# Editing an antibody Fv against a ubiquitin-like domain from Emiliania huxleyi

An isoleucine on a β-strand of the target, contacted by both antibody chains, was the most distinctive residue of this site. The target was a ubiquitin-like domain-containing protein from Emiliania huxleyi, possibly a single domain of it. All structures and binding effects described here were computed, not measured.

Target sequence: MGCTIAVKVVDQDGREDAYIVEMDNSLAPMTDQYCHTRGIGDSSRSTLRFLFDGERVNSHQTPRMLELEDGDCIDVMTEQLGGVEYGSRGDHGADQYSIHTYLP

Starting Fv: VH: EVQLVESGGGLVQPGGSLRLSCAASGFTLSDYDMHWVRQAPGKGLEWVAYISSDGSSTSYADSVKGRFTISADTSKNTAYLQMNSLRAEDTAVYYCARDLPKVPIVIIDGKLKDAIYWGQGTLVTVSS VL: DIQMTQSPSSLSASVGDRVTITCRASQSIGIRLAWYQQKPGKAPKLLIYSYKFLASGVPSRFSGSRSGTDFTLTISSLQPEDFATYYCQQDSSYPWTFGQGTKVEIK

In silico complex, binder last:
């Protein structure tokens, strides 16, 4: 019933999942569904970072708060000894960029 | 396997009543929003009614408001459409449909992971 | 209510043809448009959700696109099983509304 967009979630291997989400709902259900679909348990979840345009996606944030548009990508990265790895976005092939992660 | 089976259609005189049933199997009715959609012979599709998964919210097309009531009985895994004060223009095949899960809706490889399921339909004829 | 204006009402085409069906919403519906296929005596079948995402089992010759409130269903190379009636439908608000349908017939 609300305004919806499609958002891509791209991991470090370039695998893409997509989600249709409501602009005014928090992204927590999407990140929960990502973990469920990938078999990621609660303890492993704490090592994940969800990033959009260099900004961490926090549990309370909505697509509207992040200014997400239809087709935008959120990168998910595994914390490796405290590191953050880039995701990608395309404009003529492949891009890489840093964004924040969502982490509870 | 998800199935929806409508029943209760038939011939009824104008001003009469019918109750349609939509028996669900392969899923729990209370997890999904449910719809009734009708199609007059040789015509297009017309949405009729909606009930939310928890039964707390309903909505009706203007053409049926005050005459039709959608409901669900979770113990029987069955949705219903009570049709009162029937008119000739209510003559149609009536379908029930299970909506997609609430957002977030999952897309894998550019394809919808789930589906909207429809029953086979039940014919209601309102005629003298 | 949101009116969905579908065009054409019918068309004749041959196997292998590229077929385009259009649908216009009377007001903004964002991405919330679905395409259905219906064969005689059968229930409608979801082809495309949120204007561009194929339902499971739908062949890749089907695609959808959007420009504002104008939506397009394309069949890139028509197959014998594609002769049917097609409906667009918005689910942005209640009541759900459908286009009047496009019957695709063998030429």
């Amino acid at each position: 019933m609300g305004c919806t967009i499609a958002v891509k979630v791209v991991d470090q291997d370039g695998r893409e999942d997509a989600y249709i989400v409501e602009m005014d709902n928090s992204l927590a259900p999407m990140t929960d569904q990502y973990c469920h679909t990938r078999g990621i348990g609660d303890s492993s979840r704490s090592t994940l970072r969800f990033l959009f345009d260099g900004e961490r996606v926090n549990s309370h944030q909505t697509p509207r708060m992040l200014e997400l548009e239809d087709g935008d990508c959120i990168d998910v990265m595994t914390e490796q000894l405290g590191g953050v790895e880039y995701g990608s976005r395309g404009d003529h092939g492949a891009d890489q960029y840093s964004i924040h992660t969502y982490l509870p | 396997e998800v199935q929806l089976v409508e029943s209760g259609g038939g011939l009824v005189q104008p001003g009469g009543s019918l109750r349609l049933s939509c028996a669900a199997s392969g899923f729990t009715l209370s997890d999904y929003d449910m719809h009734w959609v009708r199609q007059a012979p040789g015509k297009g599709l017309e949405w009729v009614a909606y009930i939310s998964s928890d039964g707390s919210s309903t909505s009706y097309a203007d053409s049926v408001k005050g005459r039709f009531t959608i409901s669900a009985d979770t113990s029987k895994n069955t949705a219903y459409l009570q049709m009162n004060s029937l008119r000739a223009e209510d003559t149609a095949v009536y379908y029930c449909a299970r909506d997609l899960p609430k957002v977030p809706i999952v897309i894998i490889d550019g394809k919808l992971k789930d589906a909207i399921y429809w029953g086979q339909g039940t014919l209601v004829t309102v005629s003298s | 209510d949101i009116q969905m204006t579908q065009s054409p009402s019918s068309l004749s085409a041959s196997v292998g043809d590229r077929v385009t069906i259009t649908c216009r919403a009377s007001q903004s519906i964002g991405i919330r448009l679905a395409w259905y296929q219906q064969k005689p005596g059968k229930a409608p079948k979801l082809l495309i959700y949120s204007y561009k995402f194929l339902a499971s089992g739908v062949p890749s010759r089907f695609s959808g696109s959007r420009s504002g409130t104008d939506f397009t269903l394309t069949i890139s190379s028509l197959q014998p099983e594609d002769f049917a009636t097609y409906y667009c439908q918005q689910d942005s608000s209640y009541p759900w509304t459908f286009g009047q349908g496009t019957k695709v017939e063998i030429k």

The prefixes H: and L: mark the binder's heavy and light chains, and unprefixed residues belong to the target. Numbering is sequential along each chain rather than by an antibody scheme.

In the starting model, CDR-H3 ran alongside the target strand, with backbone hydrogen bonds from H:Ile105 to Ile20 and from H:Ile107 to Ala18. Both side chains lay against Ile20, as did L:Tyr49 and L:Phe53. CDR-L1 and CDR-L3 met the target's N-terminal segment. Each trial edited the running best, initially this design, and was compared with it.

## Trial 1: H:Val106→Trp

With H:Val106→Trp, predicted binding was much weaker. This CDR-H3 valine had rested against Tyr19 and the helix residue Gln33. Tryptophan kept Tyr19 but exchanged Gln33 for Thr37, while H:Val103 gained contact with Ile20. The indole was probably too bulky to sit well between strand and helix, and valine was retained.

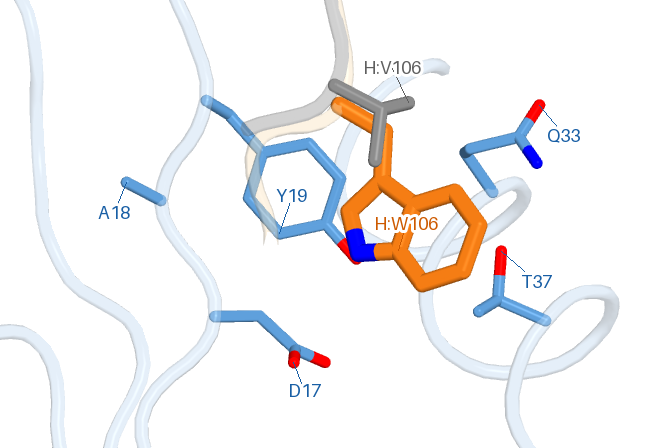
H:Val106→Trp near Tyr19, Gln33 and Thr37, with the old side chain in gray, the new one in orange and target residues in blue. The close-ups each come from a single predicted structure, whose polar contacts are dashed; some don't hold up in repeat predictions, and the text doesn't count them.

## Trial 2: L:Ser92→Tyr

L:Ser92→Tyr, in CDR-L3, came out ahead in the prediction. Serine had only grazed Met1, whereas tyrosine lay against Gly2 and Cys3 and formed a backbone-to-backbone hydrogen bond with Gly2. L:Trp96 also picked up Met1. The broad ring may have settled the N-terminal segment in a position that allowed the main chains to pair. This variant became the running best.

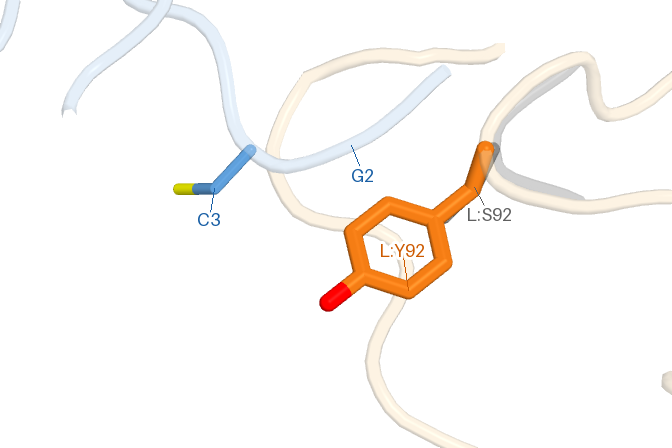
L:Ser92→Tyr beside Gly2 and Cys3.

## Trial 3: L:Asp91→Glu

Predicted binding was weaker after L:Asp91→Glu. The CDR-L3 aspartate had packed against Met1, which glutamate hardly reached. L:Arg32 also lost Met1, and L:Tyr92 lost both its packing and its hydrogen bond with Gly2. Since the charge was unchanged, the extra methylene apparently disturbed the fit around the N-terminus. Aspartate stayed.

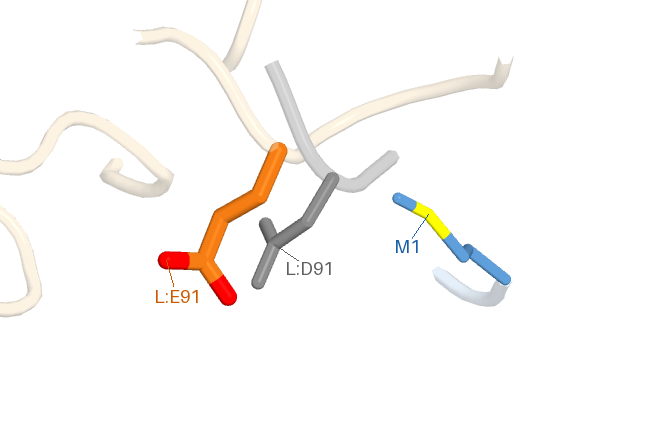
L:Asp91→Glu next to Met1.

## Trial 4: H:Val106→Thr

H:Val106→Thr left predicted binding about the same. Threonine maintained the Tyr19 contact but lost Gln33. It shares valine's small, β-branched shape, so the contrast with tryptophan suggested that size mattered more here than a wholly nonpolar surface. The edit was not carried forward.

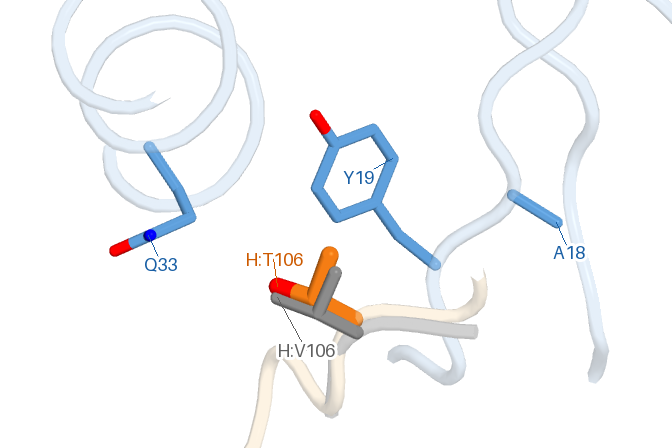
H:Val106→Thr with Ala18, Tyr19 and Gln33.

## Trial 5: L:Trp96→Ala

L:Trp96→Ala gave stronger predicted binding. The CDR-L3 tryptophan had leaned on Met1, but alanine scarcely met it, and L:Arg32 lost its Met1 contact too. These losses did not explain the gain, although removing a large ring might have relieved crowding. Alanine joined L:Tyr92 in the running best.

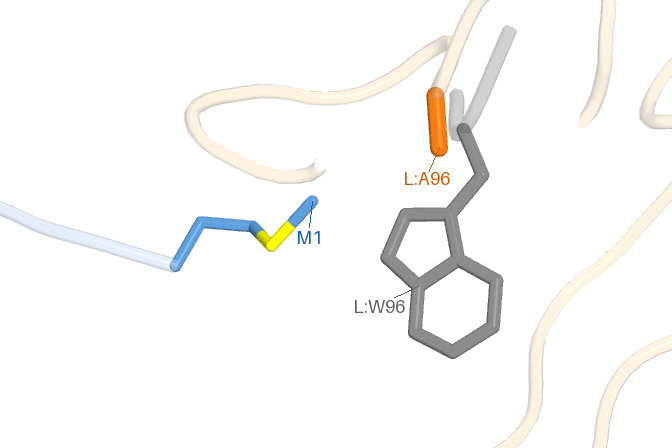
L:Trp96→Ala near Met1.

## Trial 6: L:Arg32→Ile

The L:Arg32→Ile variant came out far behind in the prediction. In CDR-L1, arginine had hydrogen-bonded to the Gly2 backbone and lain against Thr4. Isoleucine, shorter and without a side-chain donor, only brushed Thr4. The L:Tyr92 bond to Gly2 and the L:Asp91 contact with Met1 also disappeared, suggesting that arginine helped hold the N-terminal segment for its neighbours. Arginine was kept.

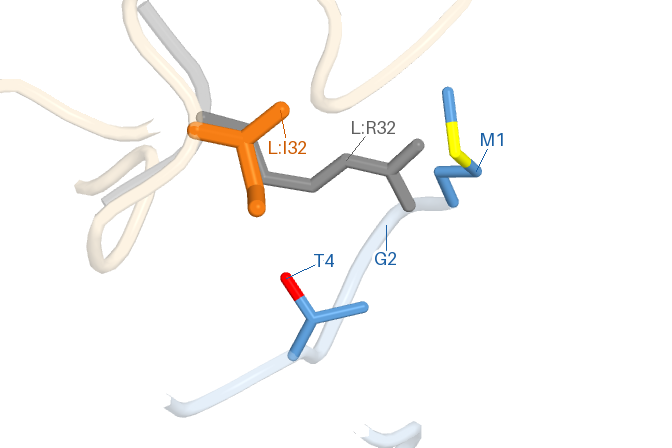
L:Arg32→Ile with Met1, Gly2 and Thr4.

## Trial 7: L:Tyr94→Trp

Predicted binding was essentially unchanged by L:Tyr94→Trp. Either aromatic side chain at this CDR-L3 position rested on Met1, and with tryptophan L:Arg32 regained its own Met1 contact. The flexible terminal methionine seemed to accommodate both rings without favoring the larger. Tyrosine remained.

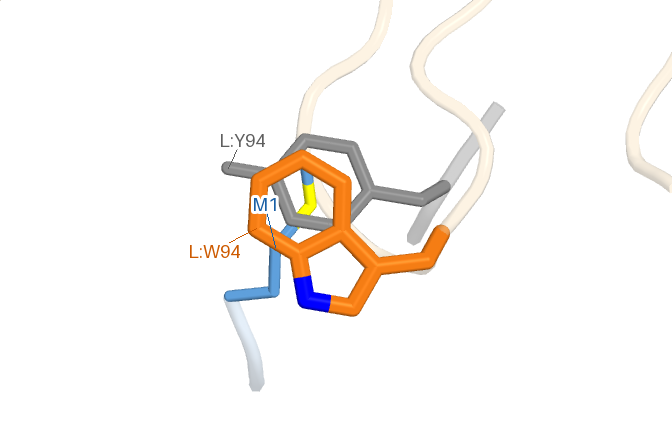
L:Tyr94→Trp beside Met1.

## Trial 8: L:Ser50→Arg

L:Ser50→Arg made predicted binding much weaker. The CDR-L2 serine had been in marginal contact with Ile20. The variant could not be placed reliably on the target, so its contacts were uncertain. A long, charged side chain plausibly had no room among the nonpolar groups around Ile20, and the edit was dropped.

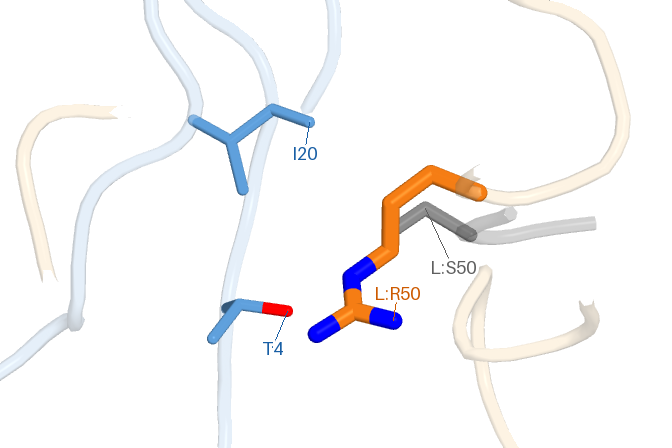
L:Ser50→Arg near Thr4 and Ile20.

## Trial 9: H:Ile107→Leu

H:Ile107→Leu came out far behind in the prediction. Like isoleucine, leucine bonded to the Ala18 backbone and packed against Ala18 and Ile20. Elsewhere, however, H:Val103 lost Val21 and L:Tyr92 lost its hydrogen bond to Gly2. Moving the side-chain branch may have shifted the Fv on the target, though the local contacts did not account for so large an effect. Isoleucine was retained.

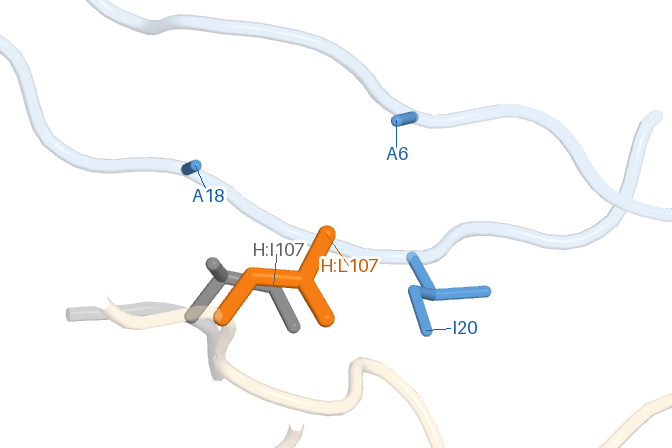
H:Ile107→Leu with Ala6, Ala18 and Ile20.

## Trial 10: H:Ile107→Asp

With H:Ile107→Asp, predicted binding was far weaker than that of the running best. No dependable model of the complex emerged. Isoleucine had covered the nonpolar side chains of Ala18 and Ile20, where a carboxylate would probably shed water without finding a compensating partner. The edit was discarded.

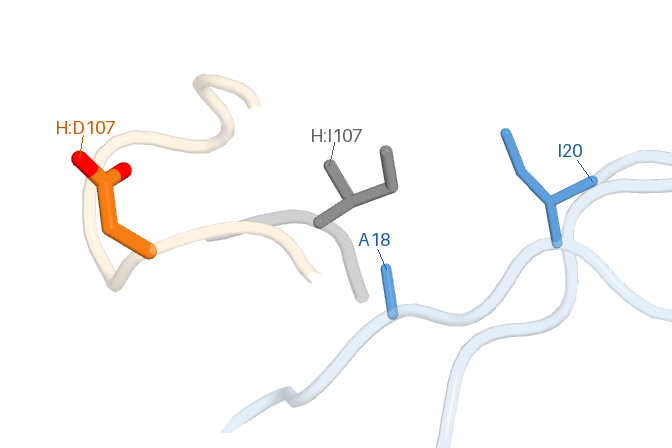
H:Ile107→Asp, laid onto the earlier design's pose, beside Ala18 and Ile20.

## Trial 11: L:Ile31→Tyr

L:Ile31→Tyr came out about level in the prediction. In the running best, this CDR-L1 isoleucine touched Thr4, Ile5 and Asp70. Tyrosine kept Ile5 and Asp70 but gave up Thr4, while L:Lys52 formed a salt bridge with Asp70. The new charge pair may have offset the lost packing, or both may have mattered little. The running best did not change.

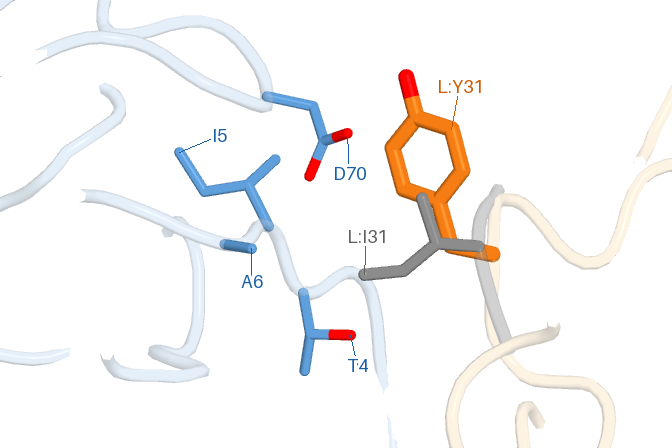
L:Ile31→Tyr with Thr4, Ile5, Ala6 and Asp70.

## Trial 12: L:Asp91→Phe

Much weaker predicted binding followed L:Asp91→Phe. Phenylalanine largely lost aspartate's contact with Met1, and L:Tyr92 lost Cys3. L:Arg32 gained Met1 packing and a hydrogen bond to Thr4, evidently without compensating. Both larger replacements, one acidic and one aromatic, had now loosened the L:Tyr92 contacts, suggesting that this position needed a short side chain. Aspartate again stayed.

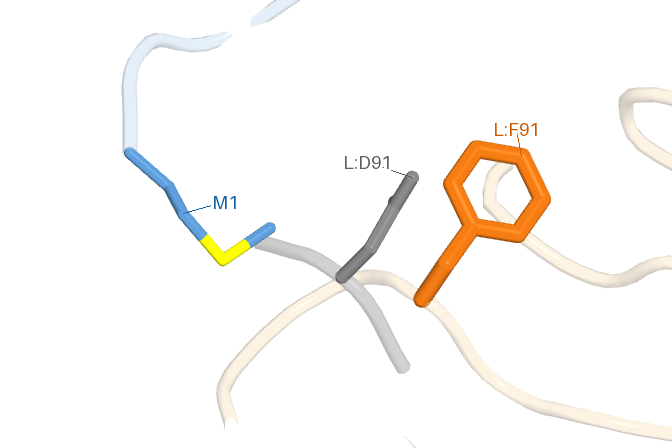
L:Asp91→Phe next to Met1.

## Trial 13: H:Ile105→Leu

H:Ile105→Leu made no appreciable difference to predicted binding. Leucine preserved both the backbone hydrogen bond and the packing with Ile20, and H:Val103 additionally reached Ile20. This position appeared less sensitive to branching than H:Ile107, perhaps because it was less tightly enclosed. The edit was not adopted.

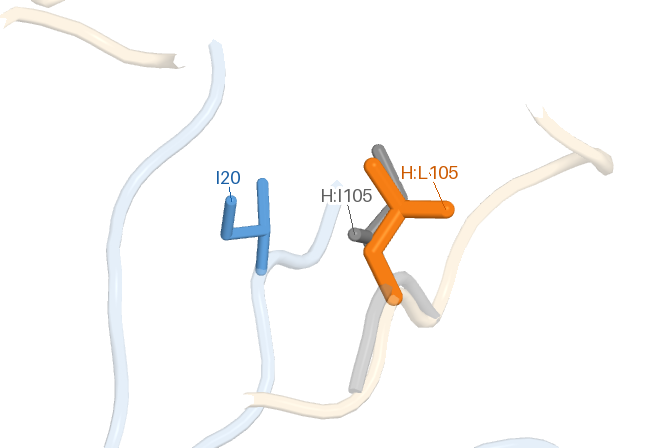
H:Ile105→Leu against Ile20.

## Trial 14: H:Ile107→Phe

In the prediction, H:Ile107→Phe came out far behind. Phenylalanine kept the backbone bond to Ala18 and the packing with Ala18 and Ile20, but its surroundings rearranged. L:Phe53 moved from Ile20 to Ala18, H:Val103 moved from Val21 to Ile20, and L:Arg32 lost its bond to Gly2. Together with leucine and aspartate, this pointed to a need for isoleucine's particular shape as well as its hydrophobicity. Isoleucine was kept.

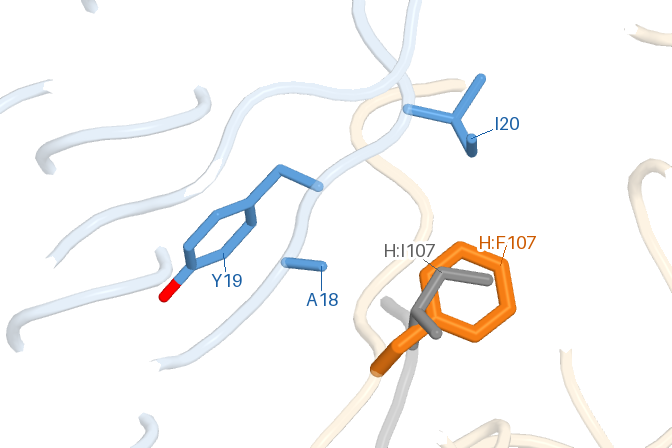
H:Ile107→Phe with Ala18, Tyr19 and Ile20.

## Trial 15: H:Val103→Pro

Predicted binding was stronger with H:Val103→Pro. Valine had touched Val21 and Glu22, whereas proline retained only Glu22, so added contact was not the explanation. Placed directly before H:Pro104, a second proline may have stiffened CDR-H3 in a shape suited to strand pairing. The variant became the running best.

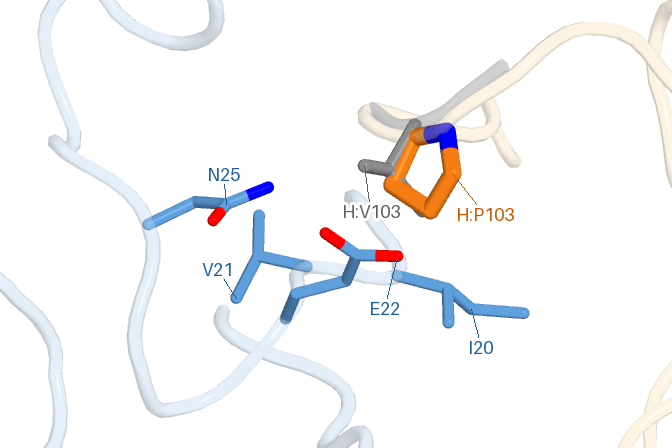
H:Val103→Pro near Ile20, Val21, Glu22 and Asn25.

## Final design

The best design overall combined L:Ser92→Tyr + L:Trp96→Ala + H:Val103→Pro. Its predicted binding was much stronger than that of the starting Fv, and its interface was modelled with confidence.

Final Fv: VH: EVQLVESGGGLVQPGGSLRLSCAASGFTLSDYDMHWVRQAPGKGLEWVAYISSDGSSTSYADSVKGRFTISADTSKNTAYLQMNSLRAEDTAVYYCARDLPKPPIVIIDGKLKDAIYWGQGTLVTVSS VL: DIQMTQSPSSLSASVGDRVTITCRASQSIGIRLAWYQQKPGKAPKLLIYSYKFLASGVPSRFSGSRSGTDFTLTISSLQPEDFATYYCQQDYSYPATFGQGTKVEIK

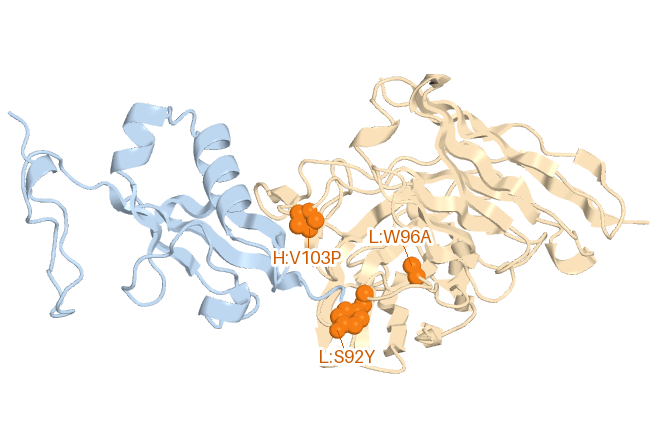
The whole final complex, with the target in pale blue, the binder in pale orange and the side chains that differ from the start as orange spheres.

## What the predictions favored

Along the target strand, the predictions favored backbone pairing with Ala18 and Ile20, together with closely fitted nonpolar side chains. H:107 needed isoleucine among the residues tried, H:105 accepted isoleucine or leucine, and H:106 suited compact valine or threonine against Tyr19. Proline was preferred at H:103, beside Glu22. H:Pro104, against Tyr19, Pro29 and Met30, and L:Tyr49 and L:Phe53, against Ile20, also lined the interface but were never varied.

At the N-terminal segment, the predictions favored engaging the Gly2 backbone through the L:Arg32 side chain and the L:Tyr92 main chain, with the tyrosine covering Gly2 and Cys3. They preferred short aspartate at L:91 and alanine over tryptophan at L:96. The aromatic edits at L:31 and L:94 were tolerated but offered no advantage.

The changes to avoid, according to the predictions, were long or charged replacements facing Ile20, large rings at H:106 and H:107, larger side chains at L:91, and loss of the hydrogen-bond donor at L:32.